# Mutating a nanobody against a GIY-YIG nuclease family protein

The target is a GIY-YIG nuclease family protein from an Acetobacteraceae bacterium.

Target sequence: MSEYVYFLKDAEKELMKIGISKEPLAEAKSLPVKIDLEASRVLPFPDKMMAEAVMEELVHFLKAFEHGENTGWYTTEAKDDLLGQAEQLGITVEPLLQ

Starting nanobody, numbered sequentially along the chain: QVQLVESGGGLVQAGGSLRLSCAASGRTFDIIFMGWFRQAPGKERESVAAIIRDLRYAHYADSVKGRFTISRDNSKNTVYLQMNSLKPEDTAVYYCAADKKIRSYSLDDIRYWGQGTQVTVSS

Structure prediction before any mutation:
Amino acid sequence: MSEYVYFLKDAEKELMKIGISKEPLAEAKSLPVKIDLEASRVLPFPDKMMAEAVMEELVHFLKAFEHGENTGWYTTEAKDDLLGQAEQLGITVEPLLQ
Amino acid sequence: QVQLVESGGGLVQAGGSLRLSCAASGRTFDIIFMGWFRQAPGKERESVAAIIRDLRYAHYADSVKGRFTISRDNSKNTVYLQMNSLKPEDTAVYYCAADKKIRSYSLDDIRYWGQGTQVTVSS
């Protein structure tokens, strides 16, 4: 079963949440903030270890964009850097909504 | 274009240690992923440990965290797996694998694989 790194766009603020889930749509709906589902993206991986490995590599370059300490939220200014890193690794970016 | 050769497998008592090596040769300059995988009889192949690109960060499956350590010797294009506190459930064929990119859908899509080395942990 696939594991996903997700990028969930806050519907009202210029923030996105990065995390890992087997069910990223359910995760988005469970958050206490409104998520722009159409703007949100996922990266599929074959298992949890691979997803965690890639997420750590991606967020390594996003420290300047952190919103709060250890929250998993980043400013959306990080988007182009994040997508560029995913492209360098050869990773497919998929919409959250099928 | 890339060949991977594993070594260091064998028979060991529970609680013991083994060190696996994976020597890479050929056109290795654009390899961004190297990792260890294992397959026990009757089970699917699973990820064990990996190093991506920068090689500063090692990544591990939950089942081996704290017991296994992946490392790399860049001067020899060799990746190691130090396996401590071995358990019978670690018994498997261990494979080294490498790729120029990260595969999204299946471990089987990873481009370069070694032949495998048997690790057997007796109780």
């Amino acid at each position: 079963m696939s594991e996903y790194v997700y990028f969930l766009k806050d519907a009202e603020k210029e923030l996105m949440k990065i995390g890992i889930s087997k069910e990223p749509l359910a995760e988005a709906k469970s958050l206490p903030v409104k998520i722009d589902l159409e703007a949100s993206r996922v990266l599929p991986f074959p298992d949890k270890m691979m997803a965690e490995a890639v997420m750590e590599e991606l967020v390594h370059f996003l420290k300047a964009f952190e919103h709060g300490e250890n929250t998993g939220w980043y400013t959306t200014e990080a988007k182009d850097d994040l997508l560029g890193q995913a492209e360098q690794l050869g990773i497919t970016v998929e919409p959250l909504l099928q | 274009q890339v060949q991977l050769v594993e070594s260091g497998g064998g028979l060991v008592q529970a609680g013991g240690s083994l060190r696996l090596s994976c020597a890479a040769s050929g056109r290795t300059f654009d390899i961004i992923f190297m990792g260890w995988f294992r397959q026990a009889p009757g089970k699917e192949r699973e990820s064990v440990a990996a190093i991506i690109r920068d090689l500063r960060y090692a990544h591990y499956a939950d089942s081996v965290k704290g017991r296994f350590t992946i490392s790399r010797d860049n001067s020899k294009n060799t990746v190691y797996l130090q396996m401590n506190s071995l358990k019978p459930e670690d018994t498997a064929v261990y494979y080294c694998a490498a790729d120029k990119k990260i595969r999204s859908y299946s471990l089987d899509d990873i481009r370069y694989w070694g032949q495998g080395t048997q690790v057997t942990v007796s109780s």

Every structure and every effect on binding described here is computed, not measured.

## Step 1: F33P

The starting nanobody is the first parent sequence, and its CDR1 residue F33 rests against target M50. Proline here is predicted to weaken binding greatly, and the variant has no reliable placement on the target. Losing the aromatic ring probably uncovers the methionine, and proline may also distort the backbone.

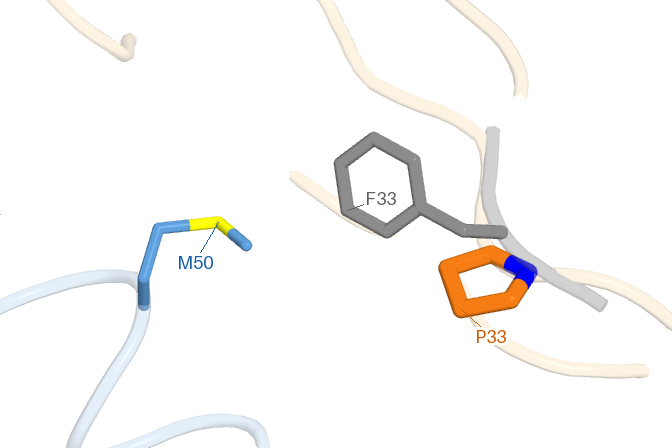
F33P laid onto the parent's pose near target M50, with the old side chain in gray, the new one in orange and the target in blue. Only one of the repeated predictions is pictured each time, with dashes for its possible hydrogen bonds; the text goes by what most predictions agree on, which may be fewer bonds.

## Step 2: H59L

In CDR2, H59 lies against target A53 and E56 and hydrogen-bonds to E56. With leucine, predicted binding is weaker.

L59 touches target E52, A53 and E56 but cannot form the hydrogen bond. Binder K65 loses its salt bridge to target E52, while binder S104 gains a hydrogen bond to target T92. A purely nonpolar side chain seems a poor match for this acidic helix face.

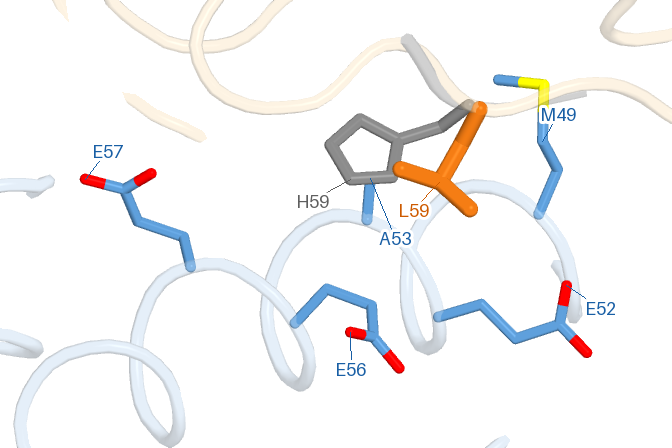
H59L beside target E52, A53 and E56.

## Step 3: I32K

I32 in CDR1 makes a hydrophobic contact with target L89. Predicted affinity is lower with lysine, which only grazes target Q88. The salt bridge from binder K65 to target E52 disappears too. The leucine probably needs a nonpolar neighbor, whereas a charged lysine tends to turn toward water.

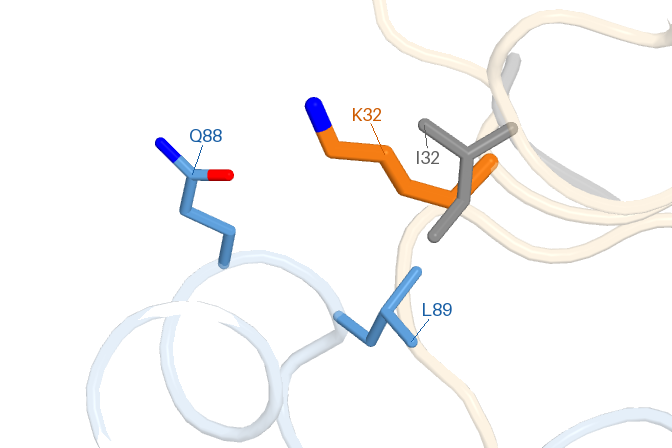
I32K with target Q88 and L89.

## Step 4: S106V

S106 in CDR3 only brushes target P46. Valine is predicted to weaken binding sharply, leaving no dependable model of the complex. So faint a contact does not explain the result, though a branched side chain might disturb the loop's shape.

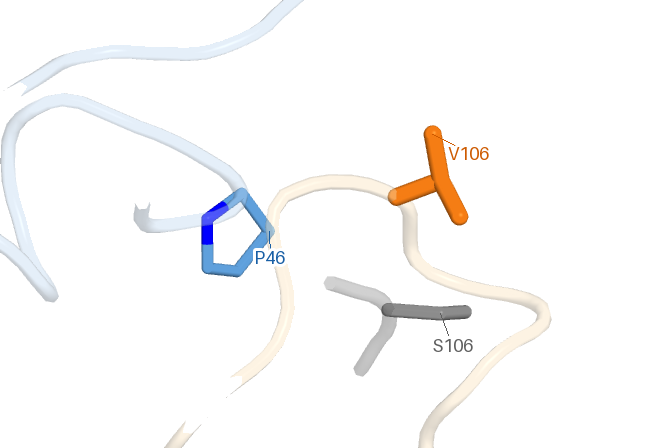
S106V next to target P46.

## Step 5: I52T

CDR2 residue I52 sits against A53, V54 and E57 on a target helix. Predicted binding is much weaker with threonine, and the variant cannot be placed with confidence. Threonine keeps the branching but is smaller and more polar, suggesting that this site needs hydrophobic bulk.

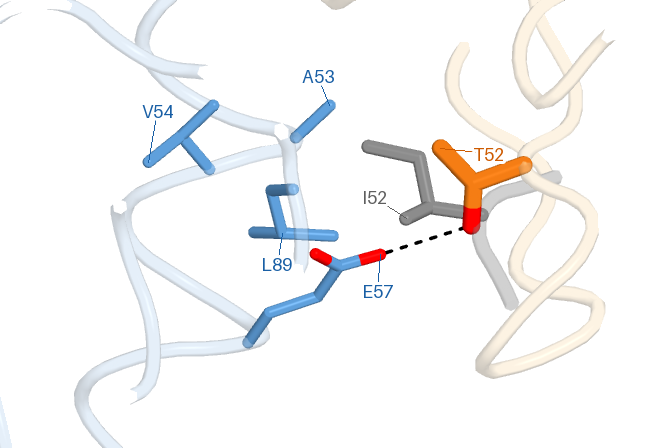
I52T among target A53, V54, E57 and L89.

## Step 6: I102F

I102 in CDR3 nestles among target F45, V54, L89 and I91, and its backbone hydrogen-bonds to that of L89. With phenylalanine, predicted affinity is far lower.

The ring touches target M50, V54 and I91, but the backbone bond is gone. Binder I52 also loses contact with target V54, and binder R53 loses its hydrogen bond to target Q85. The ring is probably too large for this spot and displaces its neighbors.

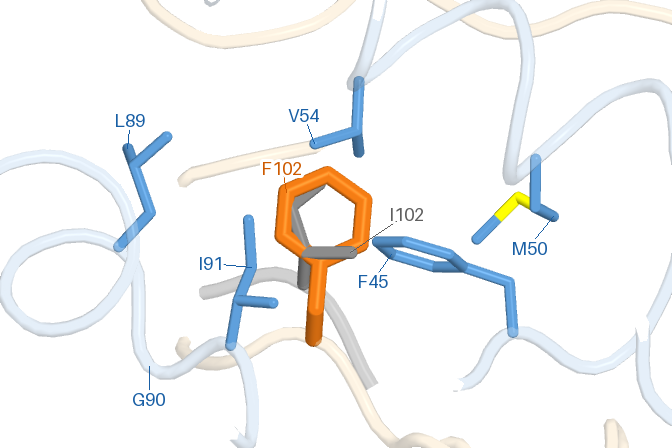
I102F among target F45, M50, V54, L89 and I91.

## Step 7: I102V

The same isoleucine, in its cluster of hydrophobic target residues, now becomes valine. Predicted binding is about unchanged, and the parent sequence remains the starting nanobody.

V102 no longer reaches target F45 or V54, but it still touches L89 and I91 and keeps the backbone bond to L89. Compared with phenylalanine, this suggests that seating the backbone matters more than filling all the space.

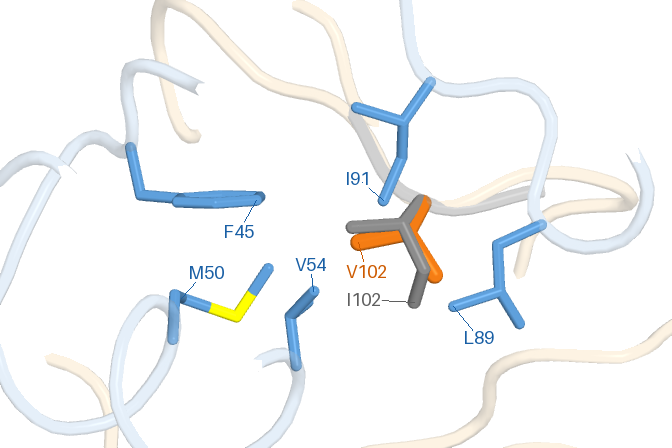
I102V with target F45, V54, L89 and I91.

## Step 8: F33K

Lysine replaces the CDR1 ring that covers target M50. This mutation is predicted to weaken binding severely, and no credible bound arrangement emerges. Lysine lacks proline's backbone constraints yet fares similarly, so the loss of the hydrophobic ring is the likely common cause.

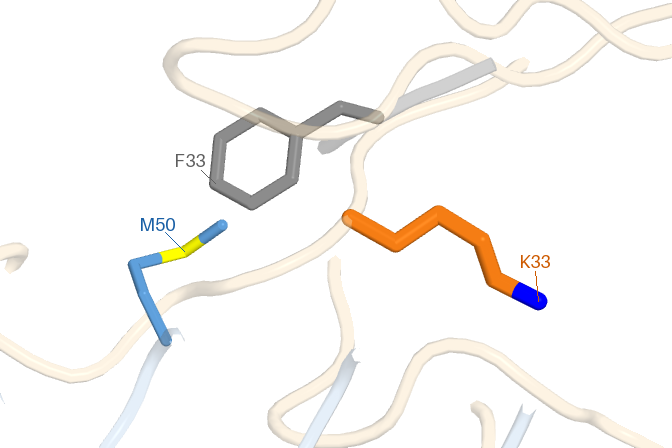
F33K beside target M50.

## Step 9: Y105F

Y105 in CDR3 leans on target P44 and hydrogen-bonds to target E94. Predicted binding is weaker with phenylalanine, which lacks only the hydroxyl.

F105 loses both interactions and just skims target P46, while binder Y57 loses its contacts with target H60. The hydroxyl probably holds the ring in place by bonding to the glutamate.

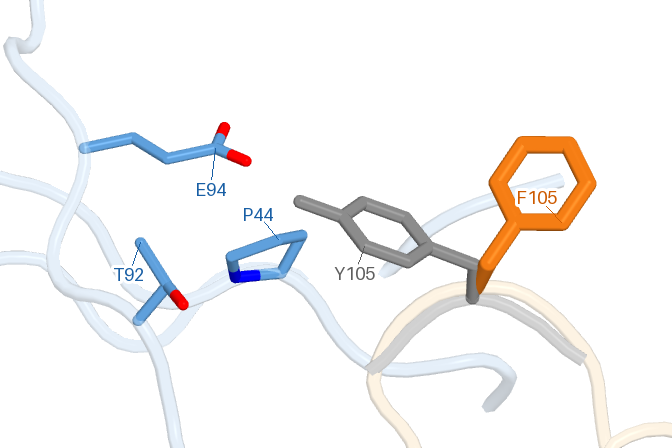
Y105F near target P44, T92 and E94.

## Step 10: Y57R

CDR2 residue Y57 touches target E56 and H60 and hydrogen-bonds to H60. Arginine is predicted to strengthen binding, and this variant becomes the parent sequence.

R57 keeps both the contact and the hydrogen bond with target H60 and adds a salt bridge to target E57. Binder H59 gains a hydrogen bond to the same glutamate. A long, positive side chain likely suits this acidic surface, supplying a complementary charge while still donating hydrogen bonds.

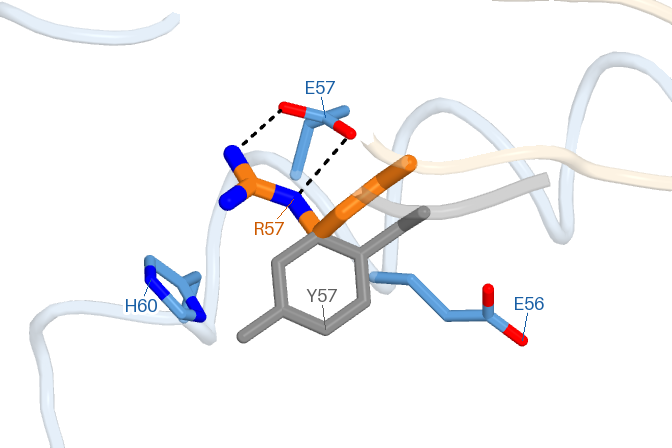
Y57R with target E56, E57 and H60.

## Step 11: R53W+R57Y+I102L

In CDR2, R53 hydrogen-bonds to target Q85 and touches L89, while R57 engages target E57 and H60. In CDR3, I102 contacts target F45, V54 and I91 and bonds to the L89 backbone. With all three mutated, predicted affinity is much lower.

Neither W53 nor Y57 holds a stable contact. L102 keeps the backbone bond and touches target L89 and I91, but binder A50 and A61 lose target M49. Removing two positive charges near an acidic helix is a plausible cause, although the three effects cannot be separated.

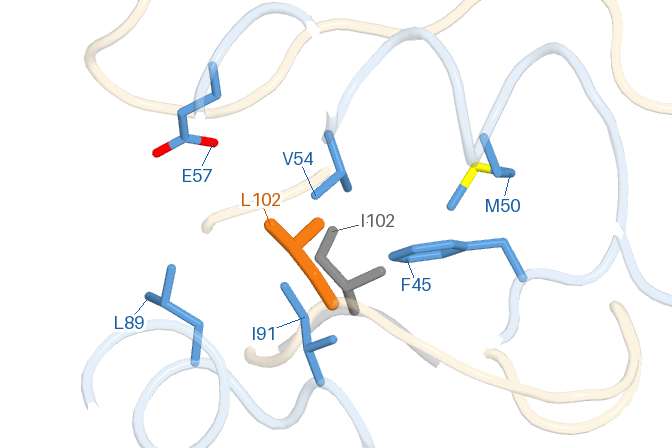
I102L among target F45, V54, L89 and I91.

## Step 12: Y105L

Binder Y105, still paired with target P44 and E94, now becomes leucine. Predicted binding is weaker than for the parent sequence.

L105 makes only glancing contact with target P44 and P46, although binder I102 gains contact with target L89. Like phenylalanine, leucine offers no side-chain hydrogen bond to target E94, which again points to a need for a polar group.

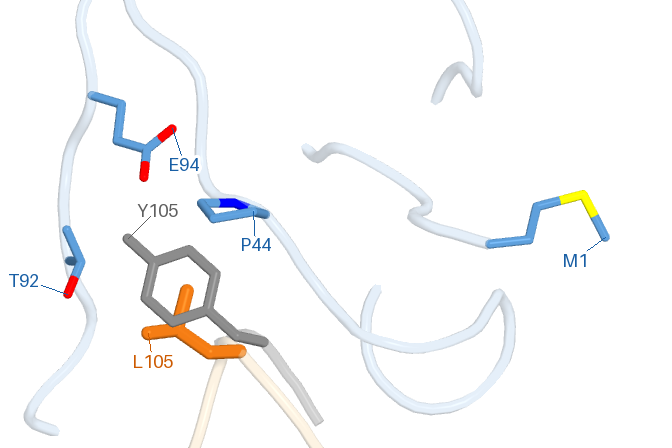
Y105L near target P44, T92 and E94.

## Step 13: I32N+S104D+Y105F

Binder I32 touches target L89. In CDR3, S104 and Y105 both lie against target P44, the serine making a backbone hydrogen bond with target F45 and the tyrosine bonding to target E94. The combination is predicted to weaken binding greatly.

N32 hardly reaches target Q88 and L89, D104 puts a negative charge near target E94, and F105 shifts onto target F45, P46 and M50. Other losses include the hydrogen bond from binder R57 to target H60. Charge repulsion may add to the cost already seen for Y105F, but aspartate is not tested alone.

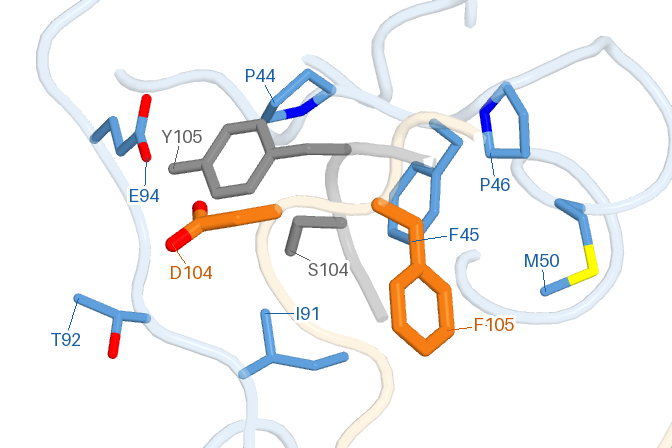
Y105F and S104D with target P44, F45, P46, M50 and E94.

## Step 14: R57N+S106V+L107M

Binder R57 pairs with target E57 and H60. In CDR3, L107 rests on target P46, which S106 barely reaches. Predicted affinity is far lower for the triple mutant.

N57 hydrogen-bonds to target E57 and the A53 backbone but cannot form a salt bridge. V106 has no lasting contact, and M107 stays on target P46. Nearby packing shifts, with binder R53 losing target L89 and binder I102 gaining it. S106V, damaging by itself in step 4, is a likely contributor, as is the lost charge.

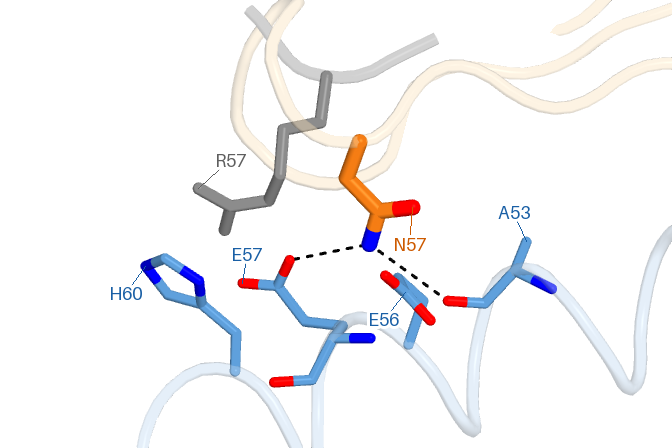
R57N beside target A53, E56, E57 and H60.

## Step 15: H59Y+I102V+Y105H

Binder H59 lies on target A53, E56 and E57, hydrogen-bonding to both glutamates. Binder I102 occupies the hydrophobic cluster, and Y105 contacts target P44 and E94. Predicted binding is stronger, and all three mutations join Y57R in the parent sequence.

Y59 covers the same residues and keeps the bond to target E57. V102 retains the backbone bond to target L89. H105 preserves both of tyrosine's interactions and adds a backbone hydrogen bond with target P44. Elsewhere, binder R53 gains a hydrogen bond to target Q88, and binder R57 gains a salt bridge to target E56 while no longer resting on H60. Binder A50 and A61 lose target M49.

Since I102V alone makes little difference, the gain may come from positions 59 and 105, but neither can be credited individually.

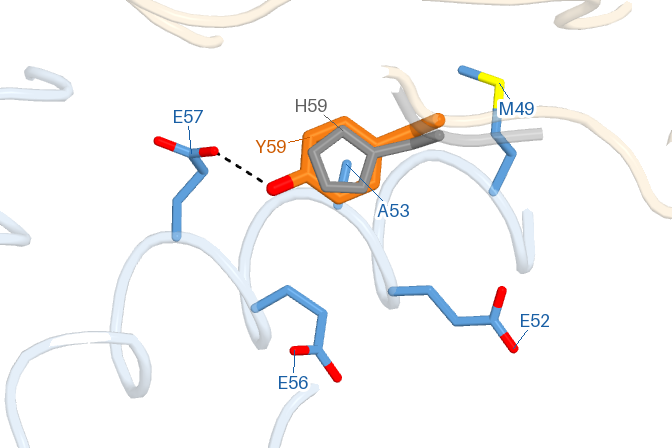
H59Y with target A53, E56 and E57.

## Step 16: S104W

In the new parent sequence, CDR3 residue S104 sits against target F45. Tryptophan is predicted to weaken binding.

W104 spreads over target L43, P44, F45 and I91, with hydrogen bonds to the F45 backbone and to E94. However, binder H105 loses its backbone bond with target P44. The large ring may shift the loop away from its preferred alignment with the target strand, so added contacts need not mean a better fit.

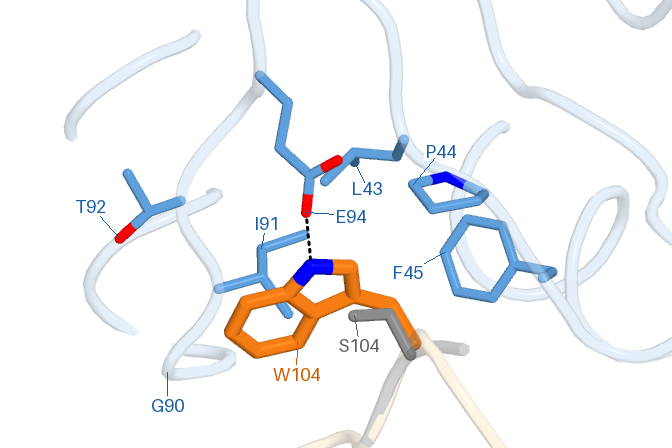
S104W among target L43, P44, F45, I91 and E94.

## Step 17: F33I+Y59K+V102G

Binder F33 covers target M50, Y59 lies along target A53, E56 and E57, and V102 holds target L89. With these three mutations, predicted binding is much weaker, and the parent sequence is kept.

No trustworthy complex is obtained, so there are no new contacts to read. The loss of F33 is a likely contributor given steps 1 and 8, and glycine may loosen CDR3. Lysine's own effect at position 59 is unknown.

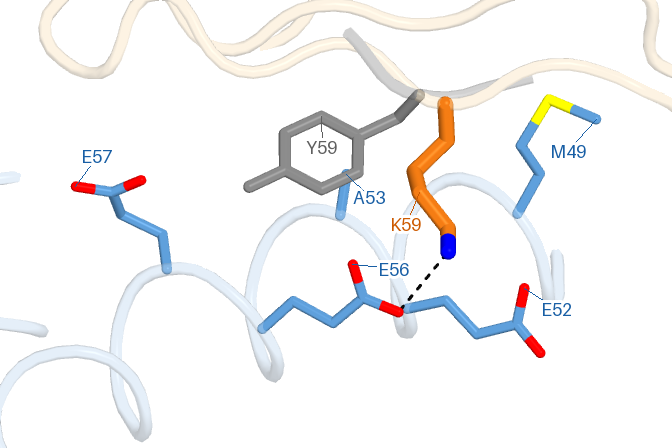
Y59K near target E52, A53, E56 and E57.

## The resulting design

The best design carries Y57R+H59Y+I102V+Y105H. Its predicted affinity is higher than that of the starting nanobody, and its interface is modelled with confidence.

Final sequence: QVQLVESGGGLVQAGGSLRLSCAASGRTFDIIFMGWFRQAPGKERESVAAIIRDLRRAYYADSVKGRFTISRDNSKNTVYLQMNSLKPEDTAVYYCAADKKVRSHSLDDIRYWGQGTQVTVSS

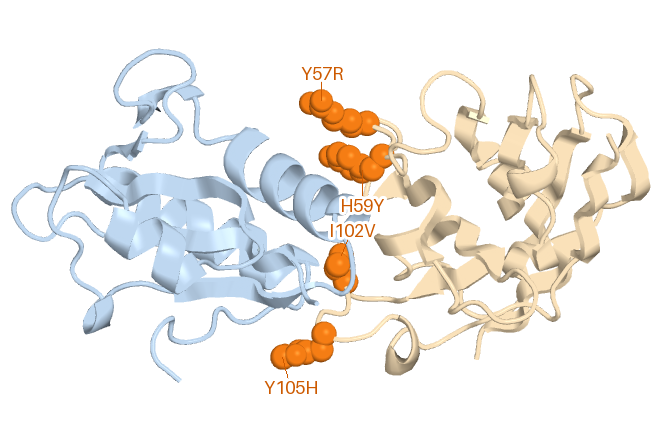
The whole final complex, with the target in pale blue, the binder in pale orange and the side chains that differ from the start as orange spheres.

## What this target wants from a binder

The predictions favor hydrophobic side chains of suitable size at the center of the interface. These are binder F33 on target M50, I52 against target A53, I32 on target L89, and isoleucine or valine at binder position 102, with its backbone bonded to target L89.

Along the target's acidic helix, they favor positive charge and hydrogen-bond donors. Arginine at binder position 57, near target E56 and E57, is the only mutation predicted to strengthen binding by itself. Binder position 59 accommodates a polar ring, either histidine or tyrosine. In the final model, binder R53 links target E57, Q85 and Q88, while framework residues D62 and K65 form salt bridges with target K48 and E52, respectively.

Beside the target strand at P44 and F45, the predictions favor keeping the small serines at CDR3 positions 104 and 106, with tyrosine or histidine at 105 to bond to target E94.

The binder changes to avoid are removing the ring at 33, placing polar residues at 32 or 52, and using purely nonpolar ones at 59 or 105. The predictions also disfavor large rings at 102 or 104, valine at 106 and, less certainly, a negative charge close to target E94.